# Point mutations in a minibinder against a CheW-like domain-containing protein

Target, a CheW-like domain-containing protein from Planctomycetia (possibly a single domain of it): MLLLTFQAAGQLYAVDAARIVEVVPRVNLRPLPHAPAFLAGVFEYRGDVVSVVDLGVLLGADPSSDRLNTRIILVDRAAPASTDVAEECDAEASSGPSSRASKPRRRSLLGLIAEQVSDLSSVDPETLIASPVQLPRAPYLGRLAETEHGMAQLITVEKVLEESLAG

Starting minibinder, 63 residues: SELERIKKEYEEIFKKGYGPNVEVEILRDDYGNIFVAAFKLRDPKDKNWDYGKRQFYYLRPLN

The two are predicted to dock like this:
Amino acid sequence: MLLLTFQAAGQLYAVDAARIVEVVPRVNLRPLPHAPAFLAGVFEYRGDVVSVVDLGVLLGADPSSDRLNTRIILVDRAAPASTDVAEECDAEASSGPSSRASKPRRRSLLGLIAEQVSDLSSVDPETLIASPVQLPRAPYLGRLAETEHGMAQLITVEKVLEESLAG
Amino acid sequence: SELERIKKEYEEIFKKGYGPNVEVEILRDDYGNIFVAAFKLRDPKDKNWDYGKRQFYYLRPLN
């Protein structure tokens, strides 16, 4: 699997590139009055209004300080994970486009502000390690990956804003 | 090839936006996903460079 590694709140994290719609420069966001502090705002992406989460604030740290190197990682929370989808399509990958266009898919777009976006790392999904510490207030924190930049914790993007905000 | 054309197109776009110190790569994962990525390369005149060999800038799936 291909992972995009980055720092947030002084820790190393990763997102599965298969969940990424696009990485864009930080743009001006429309603030949301009375929203939780980790909601940095909204912006328009190709006709859709997309909420943006500051991962540093979500993880209980100060807001991101380096605006020149800050990116918005645009993810689709409804997209399947690499390990689930690719195994289903692997036998027919050479046969062509028909396996892709058969179903309309509901998108669930979310922006993630990340500091110090590092580089892409290729990791064997079978080497992922279960986190020895489970944090009930952070269900979006997943398994650990050994990368060339260090041990990174995967962000389970489909769980960002769903369960952490239910309270 | 089509991927070479896309790579060239993105090189031109990023050169206009960020100058000549840009690298564009076509990346594949093990599951058939194809991506275009862009990086800013070290300018020897940049005394504040703190990103190693290259700085990540952009990623997008192509398929």
């Amino acid at each position: 699997m291909l992972l995009l590694t980055f720092q947030a709140a002084g820790q190393l994290y990763a997102v599965d590139a298969a969940r990424i719609v696009e990485v864009v420069p930080r743009v001006n966001l429309r603030p949301l009055p009375h929203a939780p502090a980790f909601l940095a705002g909204v912006f328009e992406y190709r006709g859709d209004v997309v909420s943006v989460v500051d991962l540093g604030v979500l993880l209980g740290a100060d807001p991101s300080s380096d605006r020149l190197n800050t990116r918005i990682i645009l993810v689709d929370r409804a997209a399947p994970a690499s390990t689930d989808v690719a195994e289903e399509c692997d036998a027919e990958a050479s046969s062509g486009p028909s396996s892709r266009a058969s179903k309309p898919r509901r998108r669930s777009l979310l922006g993630l502000i990340a500091e110090q976006v590092s580089d892409l790392s290729s990791v064997d999904p079978e080497t992922l390690i279960a986190s020895p510490v489970q944090l009930p207030r952070a269900p979006y924190l997943g398994r650990l990956a050994e990368t060339e930049h260090g041990m990174a914790q995967l962000i389970t993007v489909e769980k960002v804003l769903e369960e952490s905000l239910a309270g | 090839s089509e991927l070479e054309r896309i790579k060239k197109e993105y090189e031109e776009i990023f050169k206009k936006g960020y100058g000549p110190n840009v690298e564009v790569e076509i990346l594949r994962d093990d599951y058939g996903n194809i991506f275009v990525a862009a990086f800013k390369l070290r300018d020897p005149k940049d005394k504040n460079w703190d990103y190693g060999k290259r700085q990540f800038y952009y990623l997008r799936p192509l398929n």

The site lies mainly on target strands. Target Leu2, Leu4, Ile20, Val23, Val117 and Leu120 form a hydrophobic surface, met by binder Leu27, Phe35, Phe56 and Leu59. The binder's third strand hydrogen-bonds to target Glu22, Val23 and Arg71, while the preceding loop reaches target Asn69 and forms a salt bridge from binder Arg54 to target Asp119.

All structures are modelled, and all binding effects are predicted from them rather than measured. Each candidate places one binder mutation in the template, the best design so far.

## 1. Asn33 to Gln

Asn33, in the binder's second strand, grazes target Ala18 and Ser82. Predicted binding after the mutation is greatly reduced. The candidate has no reliable placement on the target, and the starting design remains the template. Glutamine keeps the amide, so its extra length may be responsible.

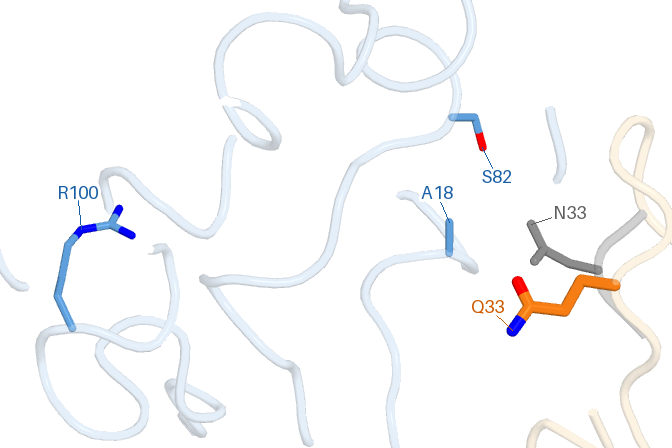
Asn33 to Gln, with the old side chain in gray, the new one in orange, and target Ala18, Ser82 and Arg100 in blue. These views use one predicted model apiece and draw its polar contacts as dashes; the discussion ignores those that don't recur across predictions.

## 2. Tyr51 to Arg

Tyr51, in the loop before the binder's third strand, hydrogen-bonds to target Asn69. The arginine variant is modelled as a severely compromised binder. Its bound position is uncertain, and it is set aside. Arginine can donate hydrogen bonds, but a flexible, charged chain may substitute poorly for a rigid phenol ring.

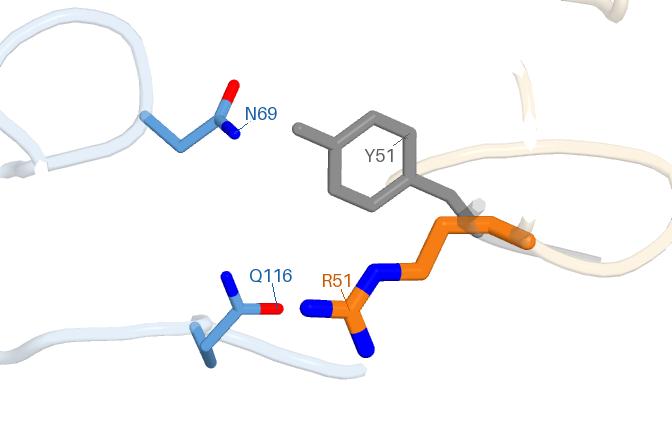
Tyr51 to Arg, laid onto the template's pose, with target Asn69 and Gln116.

## 3. Leu27 to Lys

Leu27, in the binder's first strand, rests against target Leu2 and Leu120. Carrying lysine, the binder is expected to bind far worse than the template. No dependable complex emerges, and leucine stays. A likely cost is stripping water from a charged group between hydrophobic side chains.

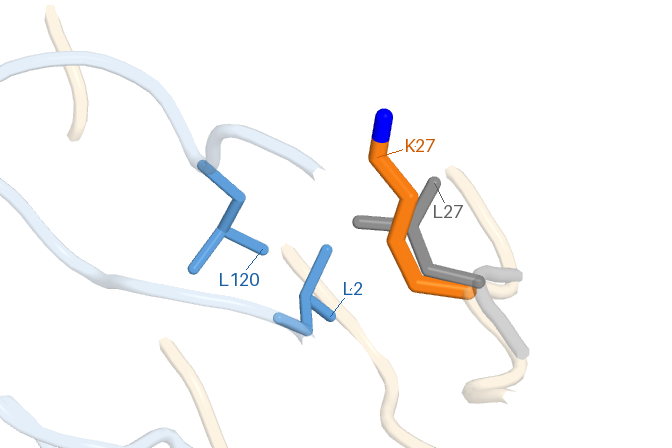
Leu27 to Lys, with target Leu2 and Leu120.

## 4. Asn63 to Glu

Asn63, the binder's C-terminal residue, makes no lasting target contact. The glutamate form is predicted to grip the target less tightly. Glu63 also finds no stable partner, although binder Gln55 now lies against target Asn69. These contacts do not explain the decline, and the mutation is dropped.

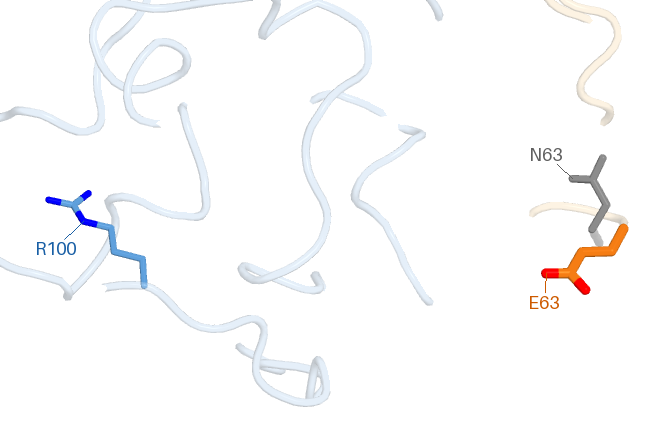
Asn63 to Glu, with target Arg100.

## 5. Arg5 to Lys

Arg5 sits in the binder's helix and does not consistently touch the target. Lysine, placed in the template, shifts predicted binding very unfavorably. The candidate cannot be docked with confidence, so arginine stays. The charge is conserved, and the interface contacts offer no explanation.

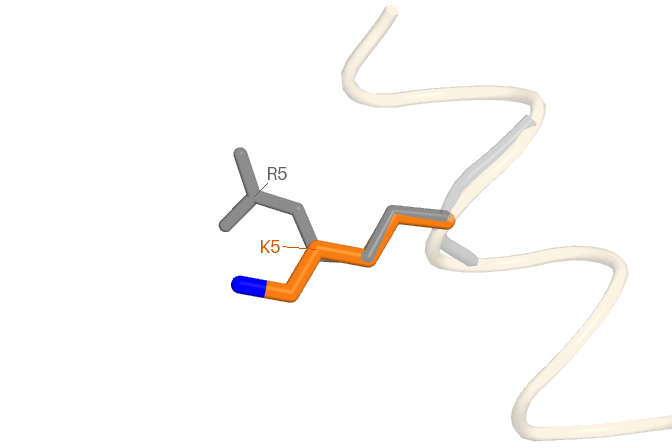
Arg5 to Lys, laid onto the template's pose, with no target residue close enough to draw.

## 6. Gln55 to Leu

Gln55, in the binder's third strand, brushes target Asn69. As a result of the mutation, computed affinity decreases sharply. The binding mode is unresolved, and the template stands. Leucine has no side-chain hydrogen-bonding groups, which may make it a poor neighbor for the target's amide.

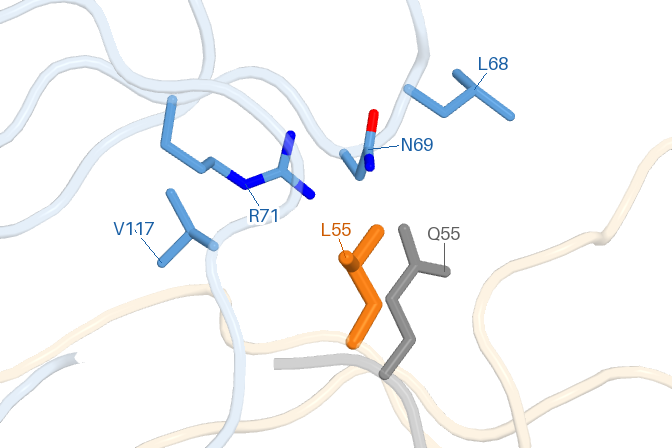
Gln55 to Leu, with target Leu68, Asn69, Arg71 and Val117.

## 7. Tyr58 to Ile

Tyr58, in the binder's third strand, lies against target Glu22 and hydrogen-bonds to it. Predicted binding with isoleucine is much reduced. No convincing arrangement is found, and tyrosine is retained. Isoleucine generally suits strands, but that apparently cannot make up for losing the ring and its hydroxyl.

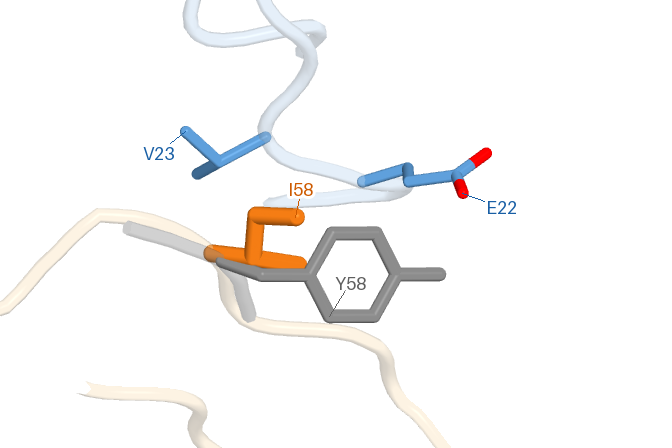
Tyr58 to Ile, laid onto the template's pose, with target Glu22 and Val23.

## 8. Gly32 to Tyr

Gly32 begins the binder's second strand and has no persistent target contact. The tyrosine variant behaves in the model as a far weaker binder. Its interface is poorly defined, and it is discarded. Glycine adopts backbone angles that other residues resist, so a bulky replacement may distort the adjoining loop, where binder Tyr31 meets target Met1 and Ser82.

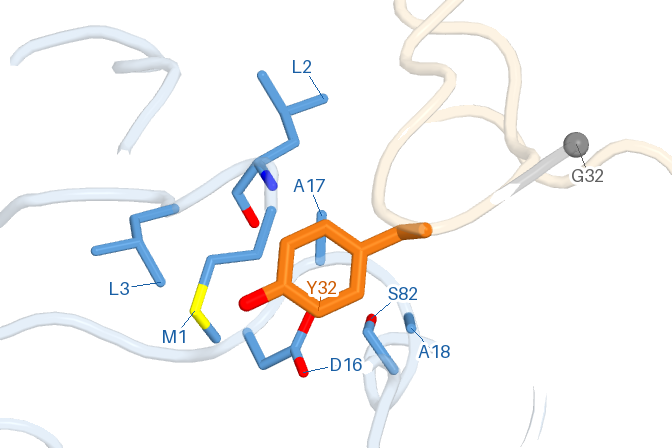
Gly32 to Tyr, laid onto the template's pose, with target residues including Met1, Leu2, Asp16 and Ser82.

## 9. Leu59 to Phe

Leu59, in the binder's third strand, nestles among target Ile20, Val23 and Leu120 and pairs its backbone with that of Val23. With phenylalanine, the binder is predicted to bind much worse than the template. It finds no reliable seat on the target, and leucine stays. Both residues are hydrophobic, which suggests that size or shape is the limit.

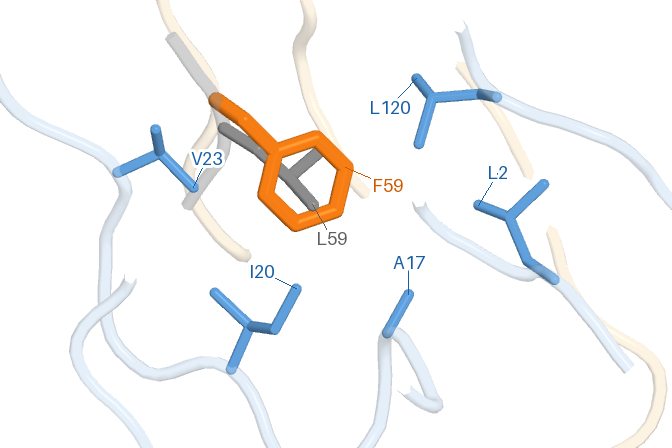
Leu59 to Phe, with target Leu2, Ala17, Ile20, Val23 and Leu120.

## 10. Tyr51 to Val

Valine replaces the binder's loop tyrosine that hydrogen-bonds to target Asn69. This form is expected to hold the target far less tightly. Its placement is uncertain, and the template is unchanged. Since both a small nonpolar residue and the long, charged arginine fare poorly, the position may depend on tyrosine's combination of ring and hydroxyl.

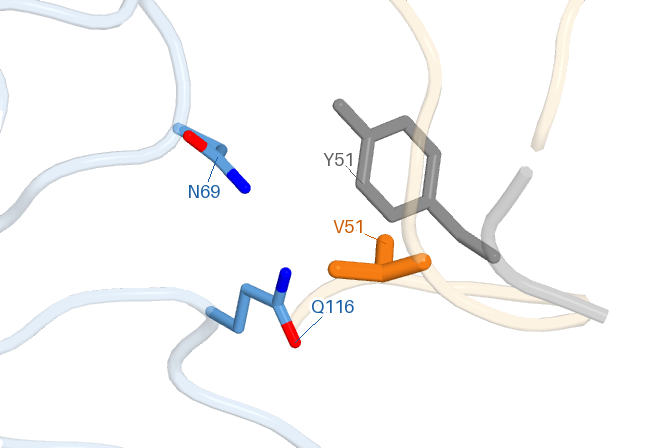
Tyr51 to Val, with target Asn69 and Gln116.

## 11. Tyr58 to Met

Methionine replaces the binder's third-strand tyrosine that contacts target Glu22. The mutation moves modelled binding strongly in the unfavorable direction. No trustworthy complex results, and tyrosine is again kept. Flexible methionine, like branched isoleucine, lacks an aromatic ring and a donor for the carboxylate, so hydrophobic bulk alone seems insufficient.

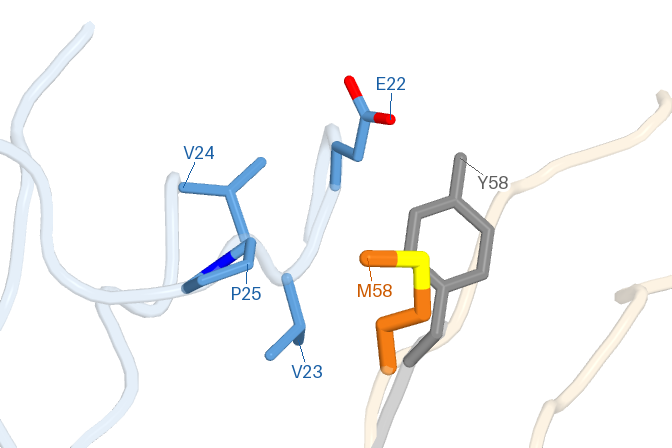
Tyr58 to Met, laid onto the template's pose, with target Glu22, Val23, Val24 and Pro25.

## 12. Pro61 to Arg

Pro61, toward the end of the binder's third strand, leans on target Val21. With arginine here, predicted affinity increases greatly. Arg61 forms a backbone-to-backbone hydrogen bond with target Val21 and also hydrogen-bonds to the backbone of target Ala18, while binder Phe56 loses contact with target Leu120.

Proline has no backbone NH, so replacing it probably lets the strand pairing extend. The long arginine side chain can additionally donate to a carbonyl, and both features may contribute. This candidate becomes the template.

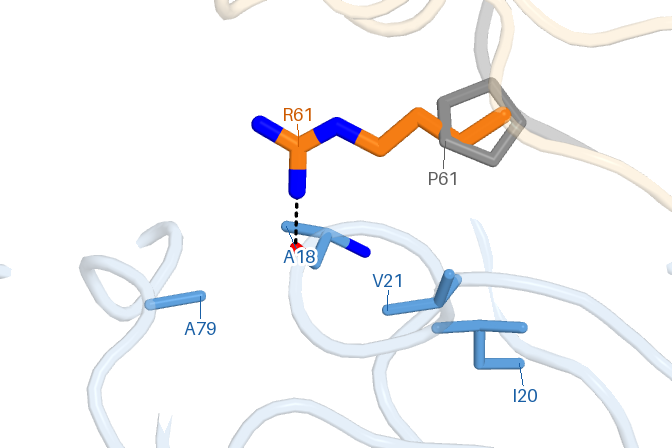
Pro61 to Arg, with target Ala18, Ile20, Val21 and Ala79.

## 13. Asp29 to Glu

Asp29, in the binder's first strand, makes marginal contact with target Leu2 and Ala18. Computed binding after the mutation is sharply reduced. The model settles on no clear bound geometry, and aspartate stays. The charge is unchanged, so the longer chain may crowd the interface or carry its carboxylate too near target Asp16.

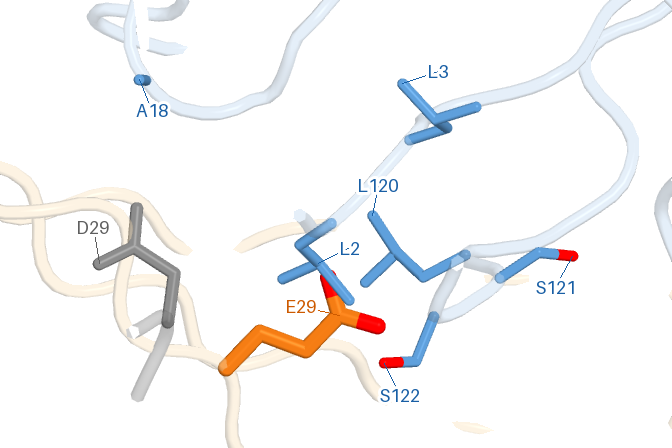
Asp29 to Glu, laid onto the template's pose, with target residues including Leu2, Ala18 and Leu120.

## 14. Asp50 to Pro

Asp50, beside Tyr51 in the binder's loop, has no regular partner on the target. The proline variant is predicted to be an improved binder. Pro50 sits against target Leu68, and elsewhere binder Asp30 gains a hydrogen bond to the backbone of target Met1.

A nonpolar ring is a better neighbor for leucine than a carboxylate, and proline may also stiffen the loop in a useful shape. The template now carries both Pro50 and Arg61.

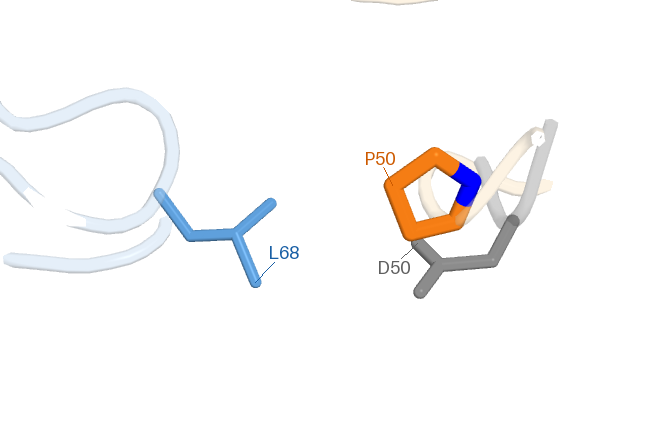
Asp50 to Pro, with target Leu68.

## 15. Phe56 to Trp

In the template's third strand, Phe56 contacts target Leu4, Val23, Val117 and Ser118, and its backbone hydrogen-bonds to target Asn69 and Arg71. Carrying tryptophan, the binder is expected to bind far worse.

Trp56 keeps the backbone bonds and the Ser118 contact, but trades target Leu4, Val23 and Val117 for Asp119 and Leu120, hydrogen-bonding to Asp119. Binder Tyr31 gains contact with target Val85, while binder Asp30 loses its bond to target Met1 and binder Gln55 its packing against target Asn69. The indole is probably too large for the hydrophobic recess, and phenylalanine stays.

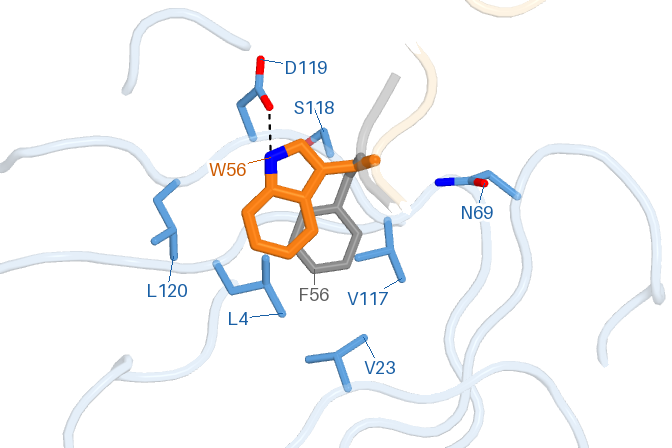
Phe56 to Trp, with target residues including Leu4, Val23, Val117, Asp119 and Leu120.

## 16. Phe56 to Tyr

Tyrosine adds a hydroxyl to the binder ring that meets target Leu4, Val23, Val117 and Ser118. This form is predicted to grip the target much less tightly.

Tyr56 lies instead against target Asp119 and Leu120, keeping the backbone bond to Asn69 but not to Arg71. Binder Tyr51 gains contact with target Gln116 and Ser118, binder Phe35 leaves target Leu2, and the salt bridge from binder Arg54 to target Asp119 is lost. As with tryptophan, a larger ring system with a polar group appears to be excluded from the recess. The mutation is not kept.

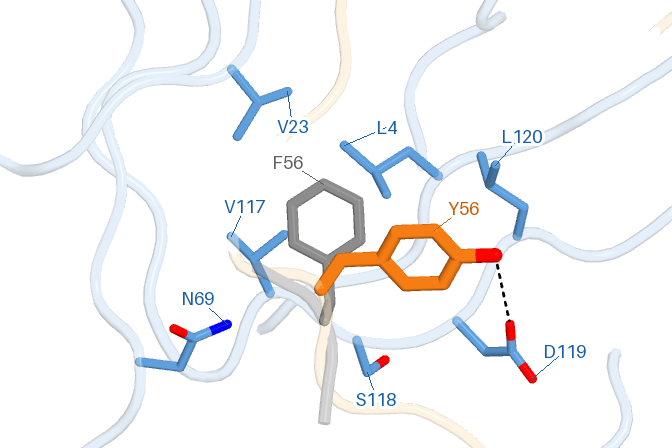
Phe56 to Tyr, with target residues including Leu4, Val23, Val117, Asp119 and Leu120.

## 17. Arg61 to Asp

Arg61, in the template's third strand, hydrogen-bonds to the backbones of target Ala18 and Val21. As a result of the change to aspartate, predicted affinity decreases. Asp61 keeps the backbone pairing with Val21 and rests against that residue, but loses the Ala18 bond. A carboxylate cannot donate to a carbonyl, which suggests that arginine contributes more than the backbone NH that proline lacks. Arginine is retained.

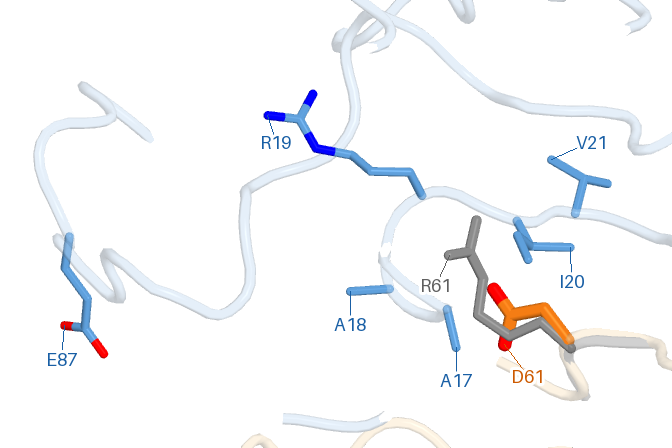
Arg61 to Asp, with target residues including Ala18, Arg19 and Val21.

## The best design and what the target favors

The best design carries Asp50 to Pro and Pro61 to Arg. It is predicted to bind far better than the starting design, with a confidently modelled interface.

Final sequence: SELERIKKEYEEIFKKGYGPNVEVEILRDDYGNIFVAAFKLRDPKDKNWPYGKRQFYYLRRLN

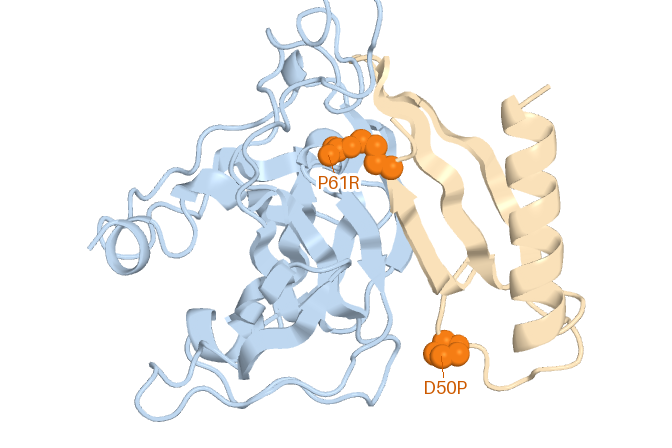
The final complex, with the target in pale blue, the binder in pale orange, and the mutated side chains Pro50 and Arg61 as orange spheres.

The predictions favor a binder whose third strand pairs with the backbone of target Val21 and Val23 and sets closely fitting nonpolar side chains, Phe56 and Leu59, into the hydrophobic surface. Along that strand, they favor tyrosine at 58 against target Glu22, a polar glutamine at 55 beside target Asn69, and a residue at 61 with both a backbone NH and a long donor side chain reaching target Ala18. In the preceding binder loop, Pro50 and Tyr51 suit target Leu68 and Asn69.

The predictions disfavor larger rings at binder positions 56 and 59, nonaromatic replacements at 51 and 58, lysine at 27, and proline or aspartate at 61. They also argue against lengthening Asp29 or Asn33 and adding bulk at Gly32. Even binder Arg5 and Asn63 are sensitive in the models, so a position without steady target contact should not be assumed free to change.